User: The target is a KTSC domain-containing protein from Nitrosopumilales.

Target sequence: MAKIDYNKAIINFEKQATTRTNFSYDPLSNKSYDVSKIEESKKLYDAYGNGKDPLYVIGVTNNTTEEFNNYTKKAYLDLQNAKKTPLLGQWVSPVSGKRFKDVSYVDGDISEDEAIRLKTLFNQESALKVYSNGEWELI

Starting minibinder: MTEREAARLADRLFLEVAEELAQLPDVPPSFSIEVVKQLSEAPNALAQVVYLRRAIAKLKEAKRRYDAQ

Co-folded model of the target and the binder:
């Protein structure tokens, strides 16, 4: 299984963060996705989906910038050891201007019920569900 | 216990792990990621049940220690 070095992944993520507001960065492809755009969420699906069933993105950290820095490396490495594909994400609140960053992973081999249980395990408000045509919803 | 019955029990125990975690401050993401790893590596649902019972016991012990402060 291909593993991208954490130091390389975080440097490239932070470069993307200088010009992008809301995105998920995939270290394996060195690509970023704004999943609010159907063409970009379709590309994420094409990379990790099975062509039929939905793909899920599950956040594992909660995530002011300080918490991101404290947990990110360990979470990234632990996900790789669990045979999961980590993503690094950023979003900015339009109300407060506060920046939130997280670690997440993609999984196309689980059901929606499993994704809901996983988001609960990680104390996340939602998980991302991406359909094979690139449409998406928060569950 | 059949595989289907064990799978249903594992689902309920999974949610119990999440509930116990919600009661503890400052548990790092590593615990939850280890749960994911162990469930994916389990050979069947009964093995998942065995692991999840152990995880719950660890969390209840951690809560007892936290409450004793």
């Amino acid at each position: 299984m291909a593993k991208i070095d954490y130091n390389k992944a975080i440097i490239n993520f932070e470069k993307q963060a200088t010009t992008r507001t809301n995105f998920s960065y995939d270290p394996l492809s060195n690509k970023s996705y704004d999943v609010s755009k159907i063409e970009e969420s379709k590309k994420l699906y094409d990379a990790y989906g099975n062509g039929k069933d939905p793909l899920y993105v599950i956040g594992v950290t909660n995530n002011t910038t300080e918490e991101f820095n404290n947990y990110t490396k360990k979470a990234y490495l632990d996900l790789q050891n669990a045979k999961k594909t980590p993503l690094l994400g950023q979003w900015v609140s339009p109300v407060s201007g506060k920046r939130f960053k997280d670690v997440s992973y993609v999984d196309g081999d689980i059901s929606e019920d499993e994704a809901i249980r996983l988001k609960t395990l990680f104390n996340q408000e939602s998980a991302l569900k991406v359909y094979s045509n690139g449409e998406w919803e928060l569950i | 216990m059949t595989e289907r019955e064990a799978a249903r029990l594992a689902d309920r125990l999974f949610l119990e792990v999440a509930e116990e975690l919600a009661q503890l401050p400052d548990v790092p993401p590593s615990f939850s990621i280890e749960v994911v790893k162990q469930l994916s590596e389990a050979p069947n649902a009964l093995a998942q049940v065995v692991y999840l019972r152990r995880a719950i016991a660890k969390l209840k012990e951690a809560k007892r220690r936290y409450d004793a402060q």

Reply: Every structure and binding outcome here comes from prediction rather than measurement.

User: Does the binder lose or gain affinity with the substitutions D11L and I33H?

Reply: It loses a great deal of predicted affinity. Binder D11 forms a salt bridge with target R117, which leucine cannot make, and the more polar histidine probably suits target V60, L79 and F122 less well than isoleucine. The variant has no reliable placement, so the start remains the running best.

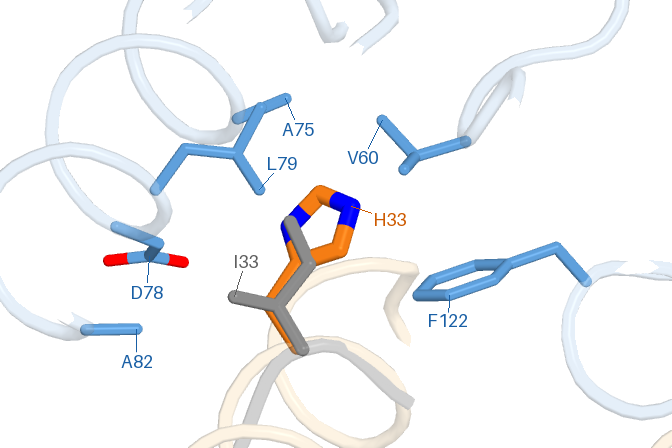
I33H overlaid on the earlier pose near target V60, L79 and F122, with the old side chain gray, the new one orange and target residues blue. Only one of the repeated predictions is pictured each time, with dashes for its possible hydrogen bonds; the text follows the consensus of the predictions, so the two can differ.

User: Does P29W with S32A retain, exceed or fall short of the running best's binding?

Reply: It exceeds it in the prediction and becomes the running best. In helix 2, tryptophan trades proline's contacts with target T61 and Y71 for V60, K74, A75, D78 and F122, hydrogen bonding to V60's backbone. Alanine loses serine's bond to the target L121 backbone but still rests against L121 and F122. The binder shifts, giving up its salt bridge to target R117. Either substitution could be responsible.

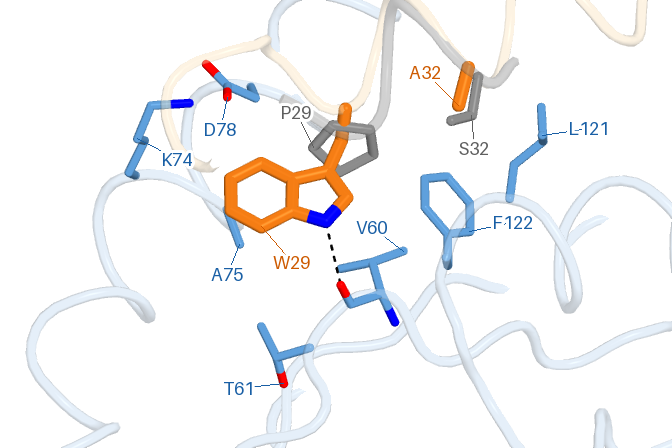
P29W and S32A near target V60, D78, L121 and F122, with the old binder overlaid on the new pose.

User: Would F14G with W29F hurt the binder's grip?

Reply: Yes, predicted binding weakens sharply. In helix 1, binder F14 lies against target R117, T120 and L121, whereas glycine only grazes L121. Binder F29 keeps most of tryptophan's neighbors, so I suspect the missing ring at 14 matters more.

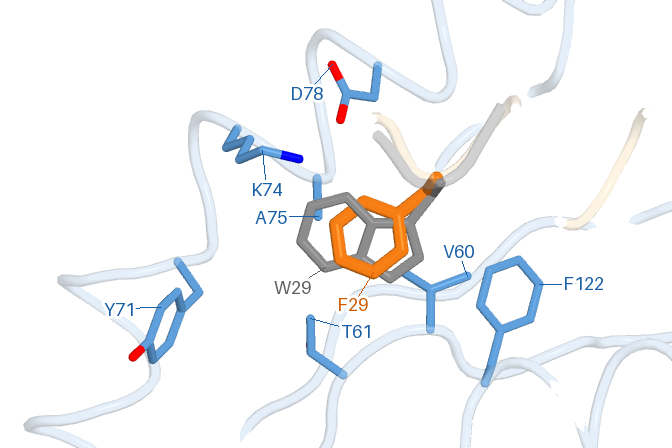
W29F beside target V60, A75, D78 and F122.

User: Would swapping in a design with I33A and V36I improve our hit?

Reply: No, it is a predicted setback. Binder I33 meets target K84, Y105 and F122, while alanine holds no lasting contact. Isoleucine at 36 adds target L121 to valine's E114, R117 and L118, but the binder shifts and its W29 leaves target V60. The added packing apparently fails to cover the losses.

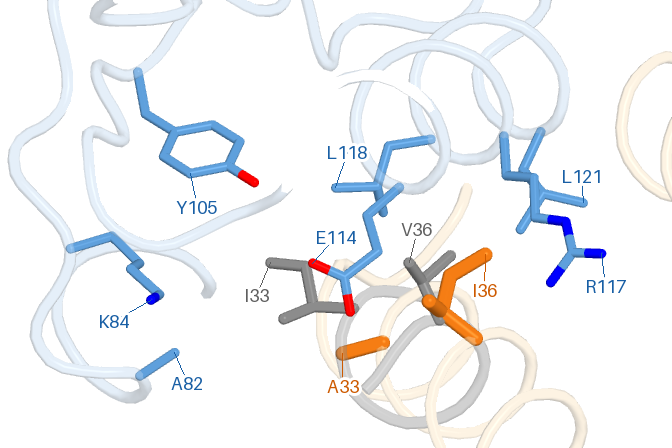
V36I and I33A among target K84, Y105, E114, R117 and L118.

User: What happens to affinity when F14S and Q48K are introduced?

Reply: Predicted affinity falls steeply. Small, polar serine only brushes target R117 and L121, where phenylalanine lies snugly. In helix 3, lysine replaces a neutral side chain with a positive charge near target R117. Lost packing and repulsion may both contribute.

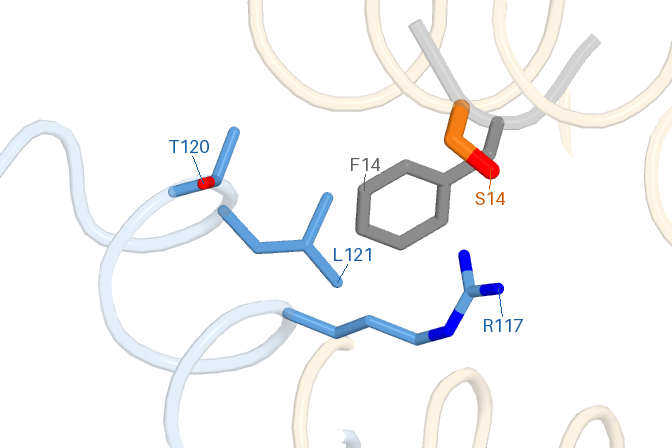
F14S facing target R117, T120 and L121.

User: Does a design with F14Y, A18Q and V36E lose or gain affinity?

Reply: It loses heavily in the prediction, with no dependable pose to explain why. Glutamate puts a negative charge where binder V36 touches target E114 and L118, plausibly a poor match. Tyrosine and glutamine also add polar bulk near target T120 and L121.

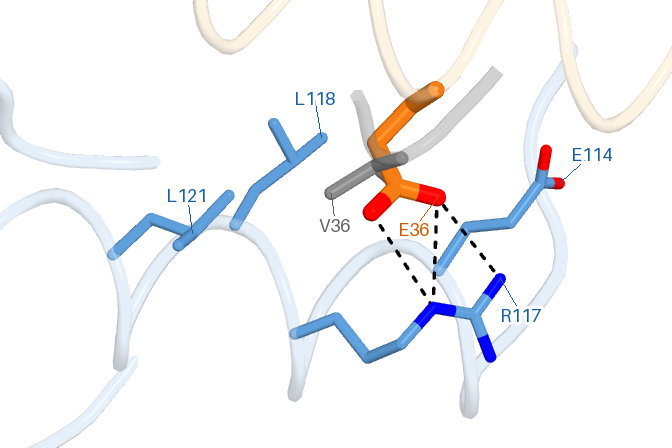
V36E beside target E114, R117, L118 and L121.

User: Does F14N with L39D retain, exceed or fall short of the running best's binding?

Reply: It is predicted to fall far short, and its placement is uncertain. Binder F14 and L39 both lean on target R117. Aspartate could in principle pair with arginine, but the result suggests this patch prefers nonpolar packing.

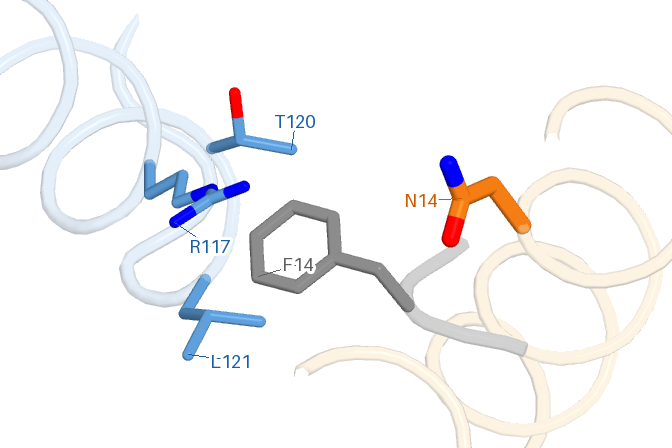
F14N overlaid on the earlier pose beside target R117, T120 and L121.

User: Would A18V, A32I and I33Y hurt the grip?

Reply: No, binding is expected to hold steady, and the running best stays. Binder position 18 still skims the target, and 32 still meets target L121 and F122. Tyrosine exchanges target K84, Y105 and F122 for I110 and L118, while binder W29 moves toward target L79, A82 and K84. Gains and losses seem to balance.

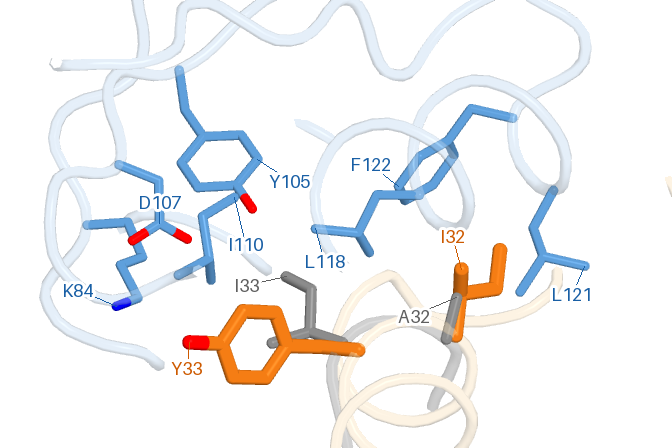
I33Y and A32I among target Y105, I110, L118, L121 and F122.

User: Would W29P, A32S and R54G improve our hit?

Reply: No, the prediction is a setback. Binder positions 29 and 32 regain their starting residues and the pose shifts. Serine again bonds to the target L121 backbone, while proline touches only target Y71 in place of tryptophan's broad patch. Binder position 54 makes no lasting contact either way, though glycine might loosen helix 3.

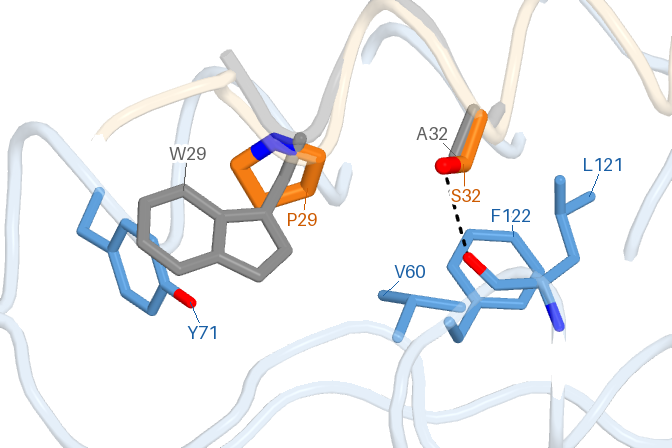
W29P and A32S near target V60, Y71, L121 and F122, with the old binder overlaid on the new pose.

User: What happens to affinity with E20Y, A22R and W29P?

Reply: Predicted affinity rises, making this the running best, with binder A32 retained. Arginine reaches target N123, which alanine does not, while binder position 20 stays off the interface. Proline now nestles against target V60, A75, D78, L79 and F122, and binder S30 gains hydrogen bonds to target D78. Proline can evidently cover much of tryptophan's site in this setting, though no single substitution can take the credit.

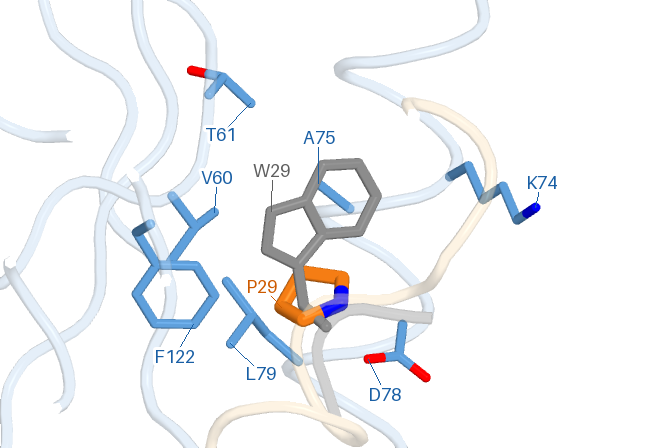
W29P among target V60, A75, D78, L79 and F122.

User: Do D26W, P29W and I33E bring a loss or a gain in affinity?

Reply: A large predicted loss. Binder W29 spreads toward target A82, K84 and Y105, and binder S30 loses its bonds to target D78. Glutamate replaces isoleucine's packing with a salt bridge to target K84, but sits near the similarly charged D107. Closer contact between binder position 26 and target Y71 apparently cannot compensate.

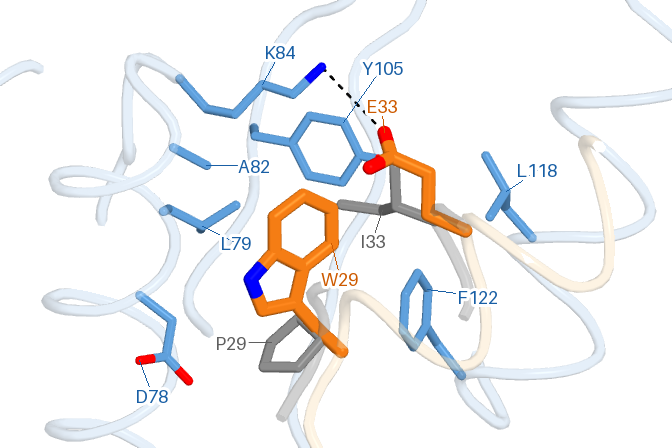
P29W and I33E near target D78, K84, Y105 and F122.

User: Does P25T with P28N retain, exceed or fall short of the running best's binding?

Reply: It retains it in the prediction and is not carried forward. In the binder's loop, threonine loosens proline's contact with target Y71, while asparagine keeps the contact with target D78 and adds a hydrogen bond. These effects may be small or may cancel.

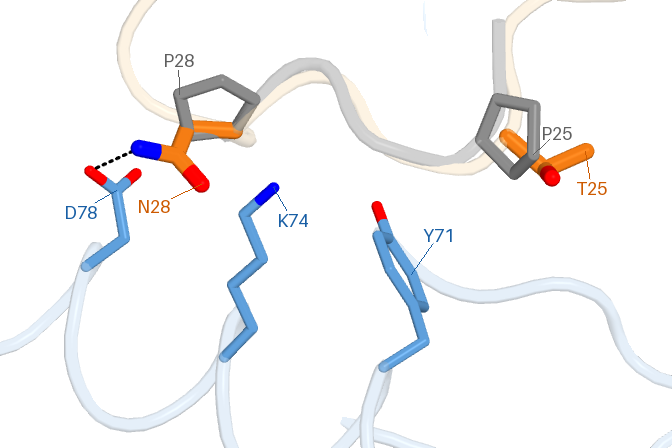
P28N and P25T beside target Y71, K74 and D78.

User: Would A32D, I33M and V36H hurt the grip?

Reply: Yes, modelled binding weakens severely, leaving no trustworthy pose. Aspartate brings a charge to where alanine meets hydrophobic target L121 and F122, and burying it is probably costly. Methionine and histidine also reshape the helix face toward target Y105 and L118, so the blame may be shared.

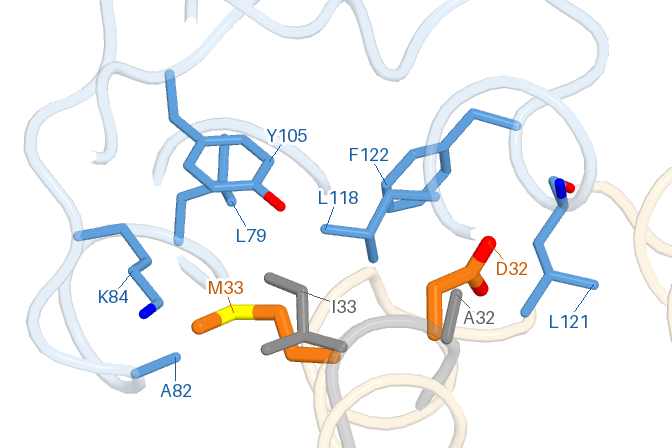
A32D and I33M overlaid on the earlier pose near target K84, Y105, L121 and F122.

User: Would swapping to R22K, A32S and A62R improve our hit?

Reply: No, this design is a predicted setback. Lysine hardly reaches arginine's partner, target N123, and serine adds a hydrogen bond to the target L121 backbone. The binder shifts, and its V17 and L21 leave target L121, which may outweigh the new bond. Binder position 62 remains off the interface.

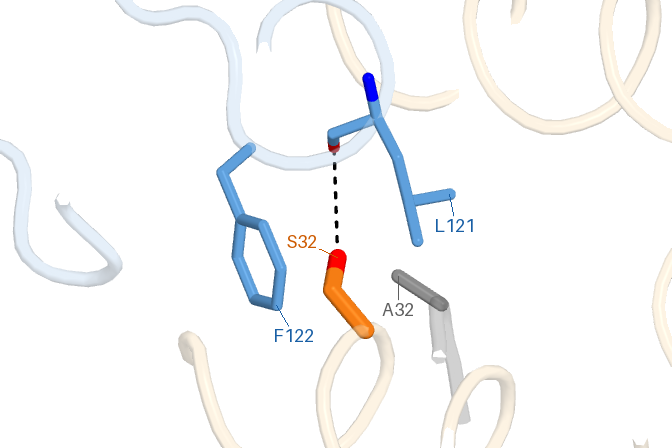
A32S beside target L121 and F122.

User: What happens to affinity with F14I, R22H and P29F?

Reply: Predicted affinity falls. Isoleucine keeps target R117 and L121 but loses T120, and histidine only grazes target N123. Phenylalanine occupies much of proline's site and bonds to target D78 through its backbone, yet binder P28 and S30 lose their hold on that residue. Each loss could contribute.

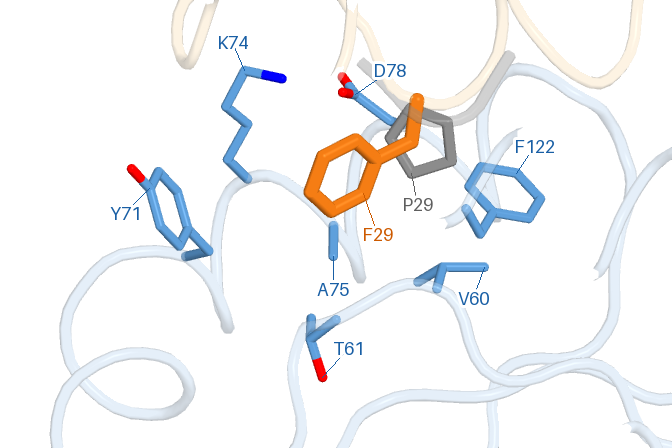
P29F among target V60, T61, A75, D78 and F122.

User: Does Q38R with S40A lose or gain affinity?

Reply: Neither gain nor loss is predicted, so the running best stands. Binder position 38 has no lasting target contact before or after. Alanine stays against target E114 without serine's hydrogen bond, suggesting that bond is dispensable.

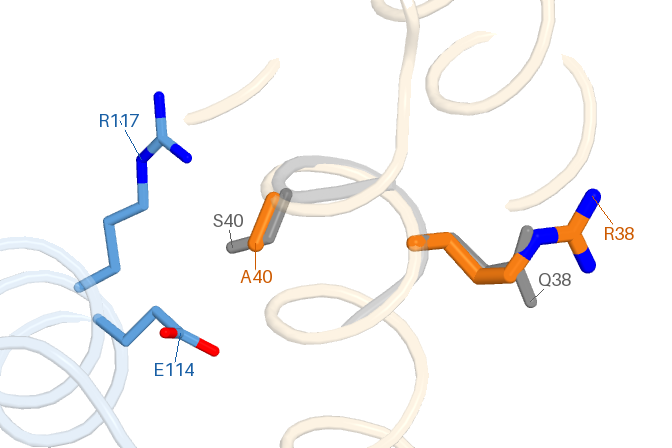
S40A and Q38R shown with target E114 and R117.

User: Do R22K and A32S alone retain, exceed or fall short of the running best's binding?

Reply: They fall far short in the prediction. Again, contact with target N123 fades, serine bonds to the target L121 backbone, and the shifted binder loses the packing of its V17 and L21 on that leucine. The damage therefore does not require A62R, though the contacts do not explain why it is greater here.

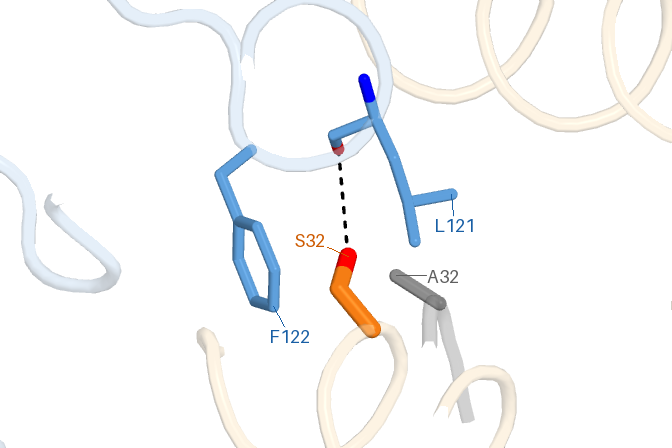
A32S next to target L121 and F122.

User: Would R22K, D26E and A32S together hurt the grip?

Reply: No, predicted binding holds steady, and the running best is unchanged. Glutamate rests on target Y71, which aspartate only brushes. Lysine keeps target N123, and serine meets target L121 and F122 without the backbone bond or the shift. Since only D26E separates this design from the previous one, it appears to offset the other two substitutions, perhaps by steadying the pose.

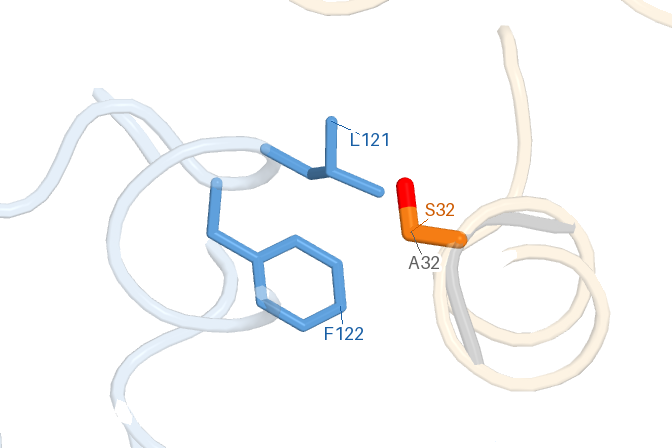
A32S facing target L121 and F122.

User: Which design is best overall?

Reply: The design carrying E20Y, A22R and S32A relative to the start, which it far surpasses in predicted binding, with a confidently modelled interface.

Its sequence: MTEREAARLADRLFLEVAEYLRQLPDVPPSFAIEVVKQLSEAPNALAQVVYLRRAIAKLKEAKRRYDAQ

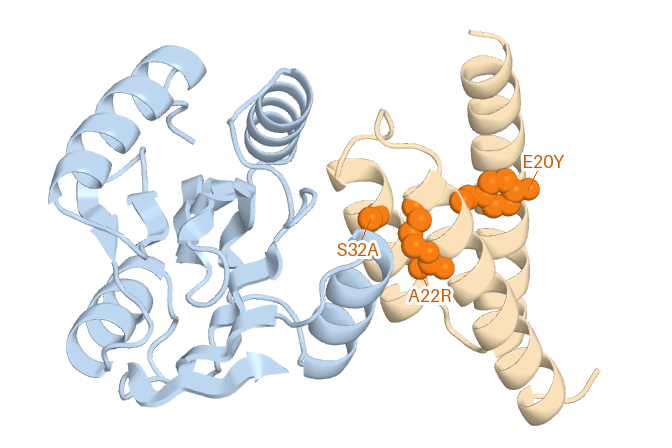
The whole final complex, with the target pale blue, the binder pale orange and the side chains that differ from the start as orange spheres.

User: What does this target want from a binder?

Reply: The predictions favor a mostly nonpolar face around target L121 and F122. On helix 1, they favor phenylalanine at binder position 14, against target R117, T120 and L121, supported by binder V17 and L21. Every design replacing it fares worse, although always alongside other substitutions. Arginine at binder position 22 reaches target N123, and lysine keeps that contact only in the design with D26E.

On helix 2, they favor proline at binder position 29 when it sits against target V60, A75, L79 and F122, with binder S30 bonding to target D78. Tryptophan also fits in some settings. Binder position 32 suits alanine and tolerates isoleucine in one combination, while serine accompanies weaker predicted binding whenever it bonds to the target backbone. Binder position 33 suits a sizeable hydrophobic side chain near target K84 and Y105, and binder V36 and L39 supply nonpolar packing around target R117.

The predictions disfavor designs with small or polar residues at binder position 14, acidic residues at 32, 33, 36 or 39, or a positive charge at 48, though all these appear only in combinations. Binder positions 25, 28, 38 and 40 seem more forgiving.